Q: What surface of the target, UPF0262 protein Atu0536, does this 93-residue minibinder cover?

The target is: MASGDFRLCDVVLDDSIGRSTPDVEHERAVAIFDLIEENTFEPAGHDGGPYRLHISLVDAKLVFAIKTEDDKDVSTHILSLTPFRRIIKDYFLICESYYEAIRSSTPSQIEAIDMGRRGIHNDGSQTLMDRLSGKIKVDFDTARRLFTLVCVLYWRG

The starting binder is: MTEEELKKMNFEELEEVFEAVIRELYYELGPFKDSPKVMRIRDEADELMKAYNRLLEAVASGIGSGEITEEEAKRILIKAILRAQELVEEVRQ

In silico complex, binder last:
């Protein structure tokens, strides 16, 4: 048996995520596409990727149901969104400030706001990576893309 | 703008061009996207801004000292403008 294809090949959003505006649905699709284009995804104790990730949402908790490519169950993990509430709020606020800065601020101020935005995003990504520790091994770039997906699932749903 | 057009400009005019192009680049990138392509281009934009600020500091500290010539400073800035223009086109596809 070949080992070590530790990547996501698909992400499926359960109906529990709920409907949203066309713009939010587009952002969700983009986040999923970007995630599966390049990622590391290693469920603890499993050596039979690539994987499919089914995401559902119940009471501010994400349920990550991991399956093999042929839909055999691997594991299920619950991710509480409570630790992310402040980070996600701050992220969307600074994203709004970004466009305001483009219109009215110096290039140095724009760069500073973008660096702040990236800092908040990195903090959320690291928090997510820490929460997955021992459950799903991901590299930081994968954690960043997962955090972006969490943002568009949480704040708009 | 072409390299030939930029070479005819003085340093202050080149500063204005760079700032306009980099502002356009940040606009095209937007704040909400984190695709691998967009994140790479955003990283390059940030590096261009850091290099630009370092160049401005070098010019300010080197006036009258000979540490950097106006011709050398212009060459560096023109290169940054051309790269920023390429990134704008890449974001647009």
């Amino acid at each position: 048996m070949a080992s070590g294809d530790f990547r996501l090949c698909d992400v499926v959003l359960d109906d529990s995520i709920g409907r949203s505006t066309p713009d939010v649905e587009h952002e969700r699709a983009v986040a999923i596409f970007d995630l599966i284009e390049e990622n590391t995804f290693e469920p603890a104790g499993h050596d039979g990727g690539p994987y499919r990730l089914h995401i559902s949402l119940v009471d501010a908790k994400l349920v990550f149901a991991i399956k093999t490519e042929d839909d055999k169950d691997v594991s299920t993990h619950i991710l509480s969104l409570t630790p992310f509430r402040r980070i996600i709020k701050d992220y969307f606020l600074i994203c709004e400030s970004y466009y305001e800065a483009i219109r009215s601020s110096t290039p140095s101020q724009i760069e500073a706001i973008d660096m702040g935005r990236r800092g908040i995003h990195n903090d959320g990504s690291q928090t997510l990576m820490d929460r997955l520790s021992g459950k799903i091994k991901v590299d930081f770039d994968t954690a960043r893309r997962l955090f972006t997906l969490v943002c568009v699932l949480y704040w708009r749903g | 703008m072409t390299e030939e057009e930029l070479k005819k400009m003085n340093f202050e005019e080149l500063e204005e061009v760079f700032e306009a192009v980099i502002r356009e680049l940040y606009y095209e990138l937007g704040p909400f996207k984190d695709s691998p392509k967009v994140m790479r281009i955003r990283d390059e934009a940030d590096e261009l801004m850091k290099a630009y600020n370092r160049l401005l500091e070098a010019v300010a500290s080197g006036i009258g000292s000979g540490e950097i010539t106006e011709e050398e400073a212009k060459r560096i800035l023109i290169k940054a403008i051309l790269r920023a223009q390429e990134l704008v086109e890449e974001v647009r596809q």

A: A mostly helical surface. One part is largely hydrophobic, with target Phe92, Tyr98, Tyr99, Ile102 and Pro107; another is charged, with target Glu111, Asp114, Arg117, Arg118 and Arg144. All structures and binding outcomes here are computational estimates, not measurements.

Q: With the starting binder as the current lead, what do p.Arg23Glu and p.Lys50Arg do together?

A: Binder Arg23, in helix 2, hydrogen-bonds to the backbone of target Ile102 and Ser105 and rests against Ile110. Binder Lys50, in helix 3, grazes target Glu111. The pair is predicted to be harmful, leaving no reliable placement on the target. A likely cause is that glutamate cannot donate arginine's hydrogen bonds.

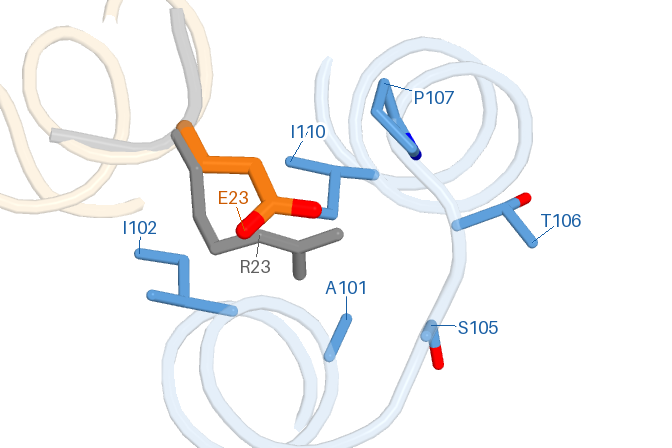
The p.Arg23Glu edit is overlaid on the earlier pose, old side chain gray and new orange, with target residues including Ile102, Ser105 and Ile110 in blue. The close-ups each come from a single predicted structure, whose polar contacts are dashed; only those that persist from model to model count as bonds in the text.

Q: And p.Lys50Arg alone?

A: Replacing that lysine at the edge of target Glu111 is predicted to be harmless. Arginine forms a salt bridge with Glu111 but brings no clear gain, so it is not kept. This points to position 23 as the previous mutant's problem.

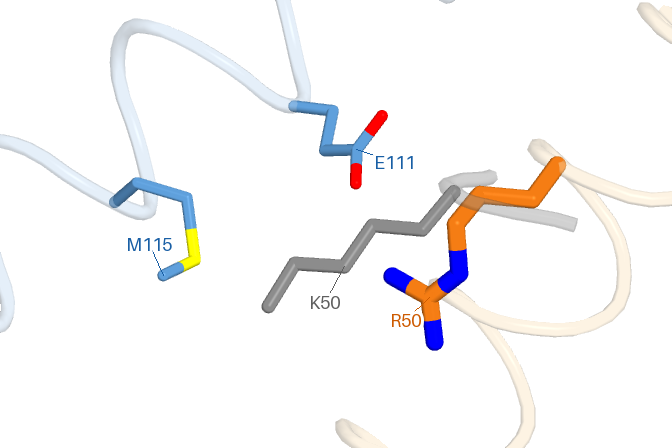
The p.Lys50Arg edit appears beside target Glu111 and Met115.

Q: What about p.Arg23His with p.Met39Ile?

A: Binder Arg23 holds the target backbone, while Met39, in helix 3, lies against target Arg144. This mutant comes out behind in the prediction, and its docking is uncertain. Histidine may be too short to reach that backbone, though either edit could be responsible.

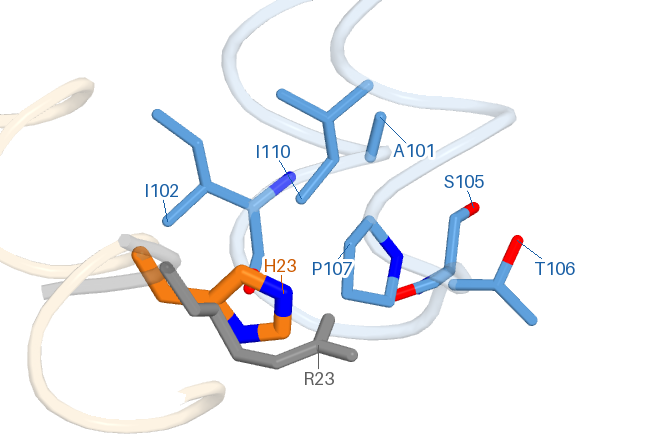
The p.Arg23His edit is shown with target Ile102, Ser105 and Ile110.

Q: How does p.Arg42Trp fare?

A: Binder Arg42, in helix 3, sits near another positive charge, target Arg117. The edit is predicted to be harmful, and no dependable arrangement emerges. Although it removes a possible repulsion, the bulky ring may fit poorly among charged neighbours.

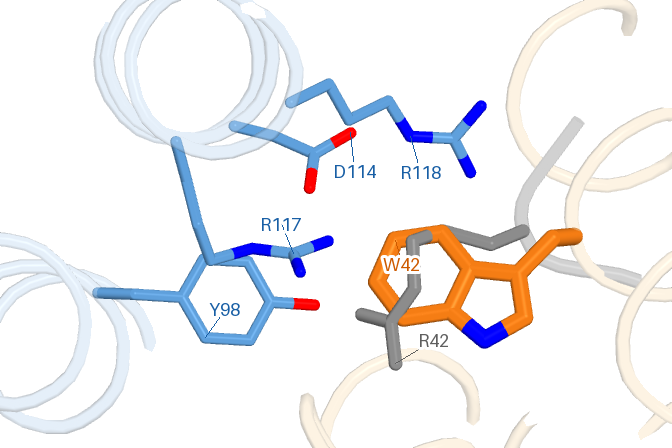
Target Tyr98, Asp114, Arg117 and Arg118 are drawn around p.Arg42Trp.

Q: What happens with p.Pro31Arg and p.Phe32Val?

A: Both lie in the binder loop between helices 2 and 3. Pro31 nestles against target Cys95, Tyr98 and Tyr99, and Phe32 against target Phe92. The prediction puts this mutant behind, without a trustworthy pose. Losing proline's rigidity, phenylalanine's broad surface or both could explain it.

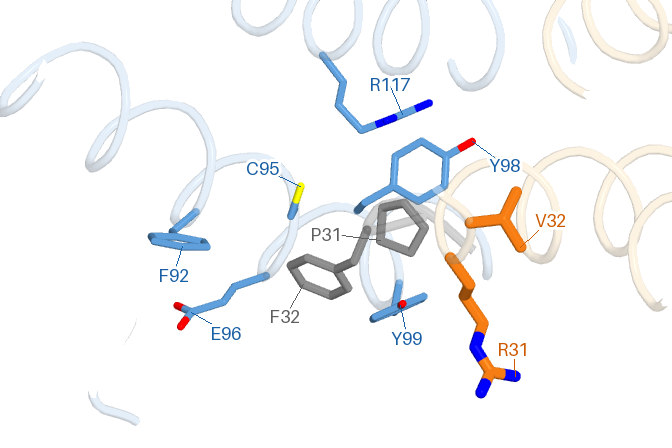
The edits p.Pro31Arg and p.Phe32Val appear with target Phe92, Cys95, Tyr98 and Tyr99.

Q: And p.Val88Ile?

A: Binder Val88, in helix 4, makes no consistent contact with the target. The mutant comes out level in the prediction and is not kept. Isoleucine also stays off the interface, which probably explains the lack of effect.

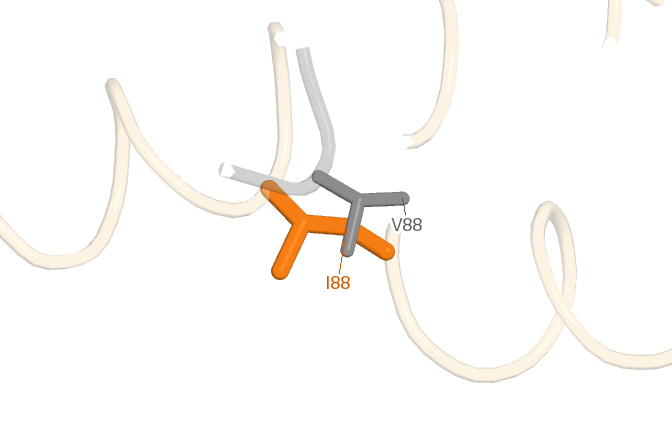
The p.Val88Ile edit is shown, with no target residue near enough to draw.

Q: What does p.Phe32Asn do?

A: It replaces the binder ring that meets target Phe92. This is predicted to be harmful, and the binder's position becomes uncertain. As a single edit, it suggests that this site needs a large nonpolar side chain, consistent with the earlier mutant carrying valine.

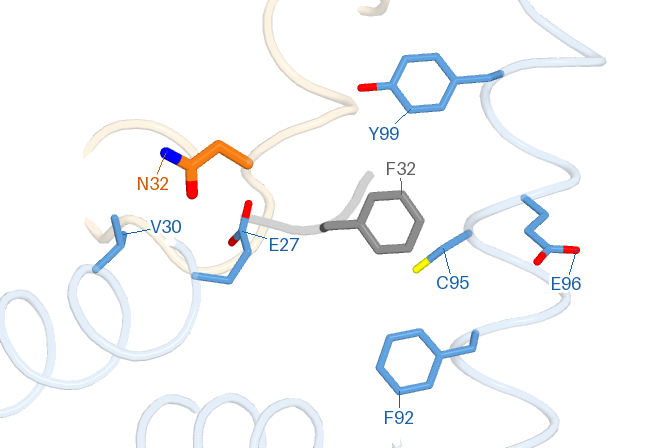
The p.Phe32Asn edit is overlaid on the earlier pose near target Glu27, Val30, Phe92 and Cys95.

Q: How about p.Asn53Thr?

A: Binder Asn53, in helix 3, only brushes target Ser108. The edit is predicted to be harmless but is not carried forward. Threonine makes no lasting contact, so that light touch seems dispensable.

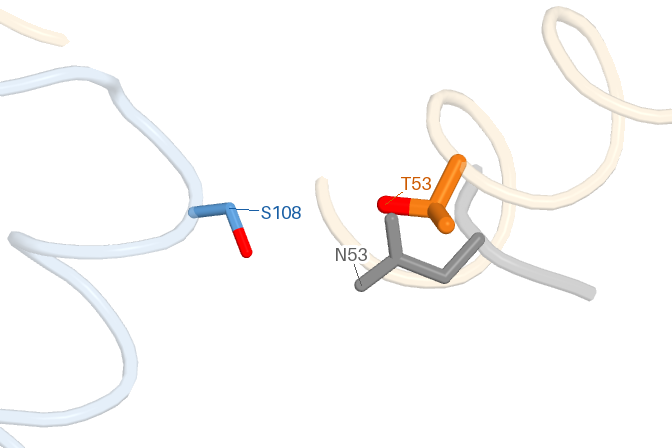
The p.Asn53Thr edit appears beside target Ser108.

Q: And p.Asn53Glu?

A: Starting from the same faint contact with target Ser108, this mutant falls behind in the prediction and cannot be placed with confidence. Since threonine is tolerated, the trouble may be glutamate's length or its negative charge near target Glu111.

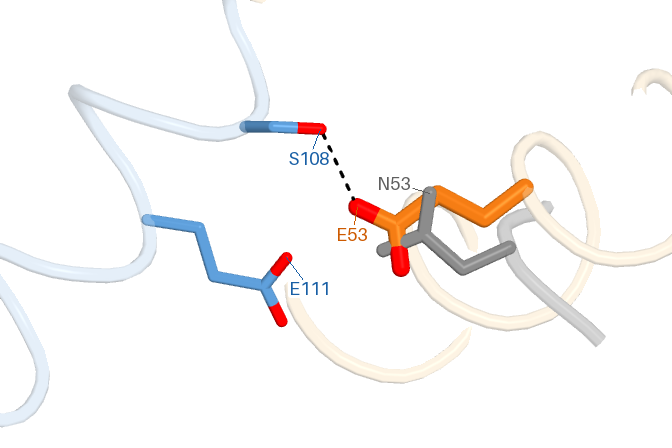
Target Ser108 and Glu111 are drawn with p.Asn53Glu.

Q: What comes of p.Pro31Ile with p.Arg42Lys?

A: Binder Pro31 sits against target Cys95, Tyr98 and Tyr99, and binder Arg42 near target Arg117. The combination is predicted to be harmful, with no convincing docked structure. Lysine preserves the charge, so a changed loop shape is plausible, but the edits' effects cannot be separated.

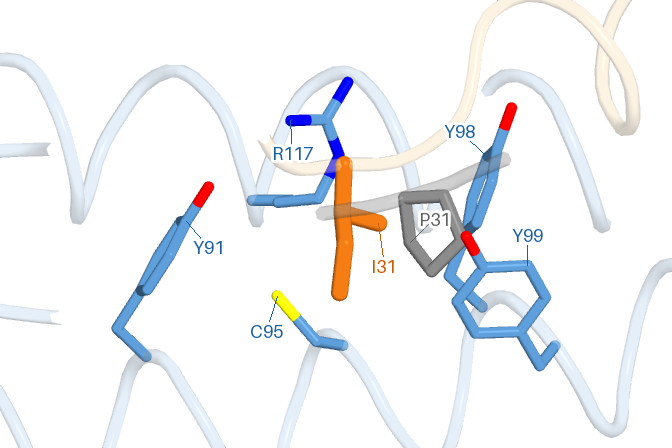
The p.Pro31Ile edit is shown with target Tyr91, Cys95, Tyr98 and Tyr99.

Q: What about p.Asp34Glu with p.Pro36Ser?

A: Binder Asp34, in the loop, hydrogen-bonds to target Thr148, while Pro36, opening helix 3, skims target Arg145. This mutant comes out far ahead in the prediction and becomes the current lead.

Binder Glu34 forms a salt bridge with target Arg144, hydrogen bonds with His121 and Thr148, and backbone hydrogen bonds with the target's Asp34 and Arg145. Binder Ser36 hydrogen-bonds to target Glu38 and Arg145, and binder Phe32 gains contact with target Trp155. Glutamate's longer reach and serine's hydroxyl may both contribute, so neither gets sole credit.

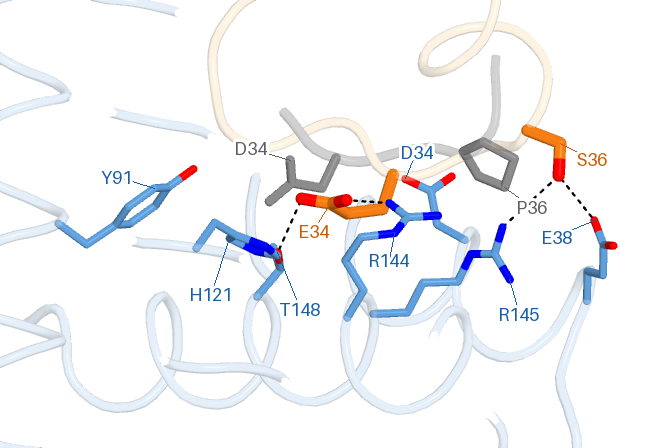
The edits p.Asp34Glu and p.Pro36Ser appear among target Glu38, His121, Arg144, Arg145 and Thr148.

Q: On that current lead, what does p.Tyr27Lys do?

A: Binder Tyr27, in helix 2, leans on target Tyr99 and Ile102. The edit is predicted to be harmless, with no gain, so tyrosine stays. Lysine keeps only the Ile102 contact, its hydrocarbon stem perhaps partly standing in for the ring.

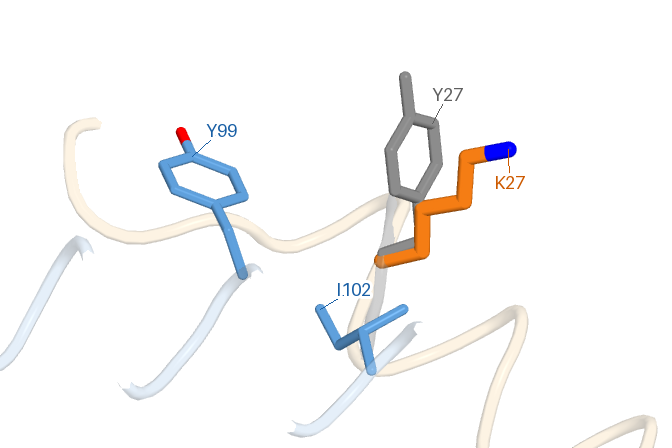
The p.Tyr27Lys edit is shown beside target Tyr99 and Ile102.

Q: And p.Leu29Asp with p.Ser35Ala?

A: Binder Leu29, in helix 2, lightly touches target Tyr98. Binder Ser35, in the loop, grazes target Asp34, Glu37 and Arg145. The pair comes out far behind in the prediction and is dropped.

Binder Asp29 just reaches target Tyr99, and Ala35 has no stable contact. New contacts appear, including a salt bridge from binder Glu28 to target Arg117, but binder Tyr26, Tyr27 and Glu34 lose contacts with target Ile102, Tyr99 and Asp34, respectively. The loop and adjoining helix may settle differently, through either edit.

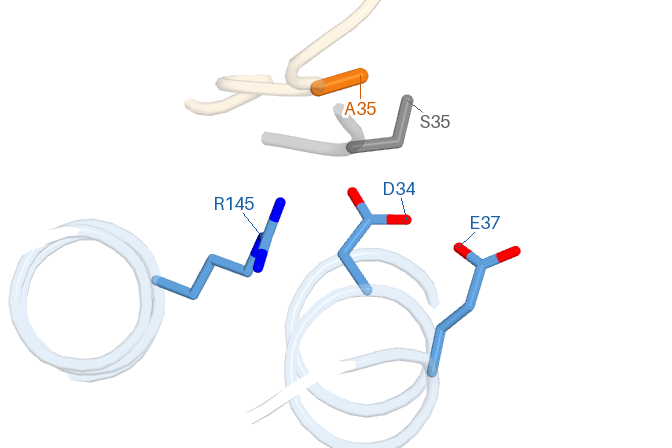
Target Asp34, Glu37 and Arg145 are drawn around p.Ser35Ala.

Q: How does p.Asp46Ser fare?

A: Binder Asp46, in helix 3, forms a salt bridge with target Arg118 but lies close to the target's acidic Glu111 and Asp114. The edit is predicted to be helpful and joins the current lead. Serine gives up the bridge and hydrogen-bonds to Glu111. Relief from repulsion probably outweighs the lost attraction.

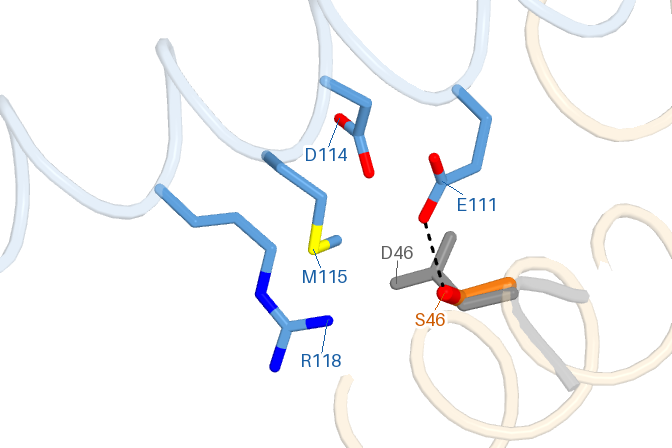
The p.Asp46Ser edit appears with target Glu111, Asp114, Met115 and Arg118.

Q: What about p.Glu19Ala?

A: Binder Glu19, in helix 2, rests on target Pro107. The mutant comes out ahead in the prediction, and the edit is kept. Alanine still meets Pro107, now joined by binder Phe18. Binder Arg23 shifts its packing from target Ile110 to Ile102, binder Gly30 gains a backbone hydrogen bond with target Tyr98, and binder Ser46 loses its bond to target Glu111. A small, uncharged side chain may let the helix sit better against the nonpolar proline.

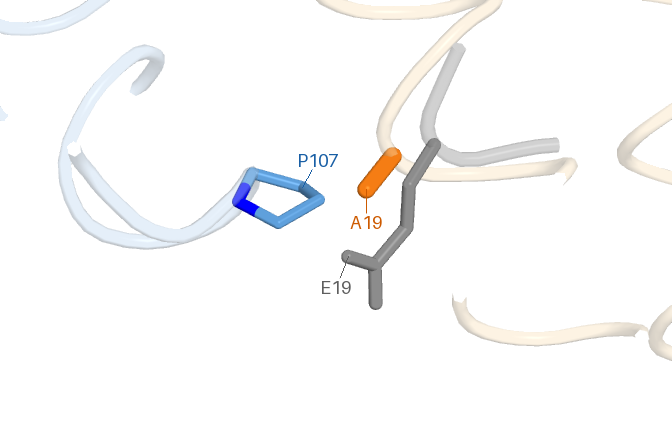
The p.Glu19Ala edit is shown beside target Pro107.

Q: Which design is best overall?

A: The one carrying p.Glu19Ala, p.Asp34Glu, p.Pro36Ser and p.Asp46Ser, which is far ahead of the start in the prediction.

Its sequence is: MTEEELKKMNFEELEEVFAAVIRELYYELGPFKESSKVMRIRDEASELMKAYNRLLEAVASGIGSGEITEEEAKRILIKAILRAQELVEEVRQ

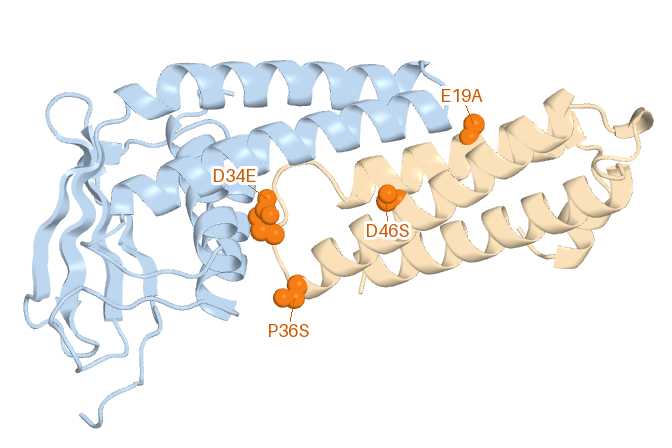
The whole final complex shows the target in pale blue, the binder in pale orange and side chains that differ from the start as orange spheres.

Q: So what does this target want from a binder?

A: Along binder helix 2, the predictions favor a small nonpolar residue at 19 against target Pro107, and arginine at 23 for hydrogen bonds to the target backbone. Binder Tyr26 and Tyr27 cover the patch around target Ile102, though 27 tolerates lysine.

In and beside the binder loop, they favor phenylalanine at 32 among the target's aromatic rings, probably proline at 31, and glutamate at 34 paired with serine at 36 for the polar site around target Arg144 and Arg145. In helix 3, they favor keeping arginine at 42 and placing a small, neutral, polar residue at 46.

They argue against acidic residues at binder positions 46 and 53 near target Glu111, tryptophan at 42, and aspartate at 29 combined with alanine at 35.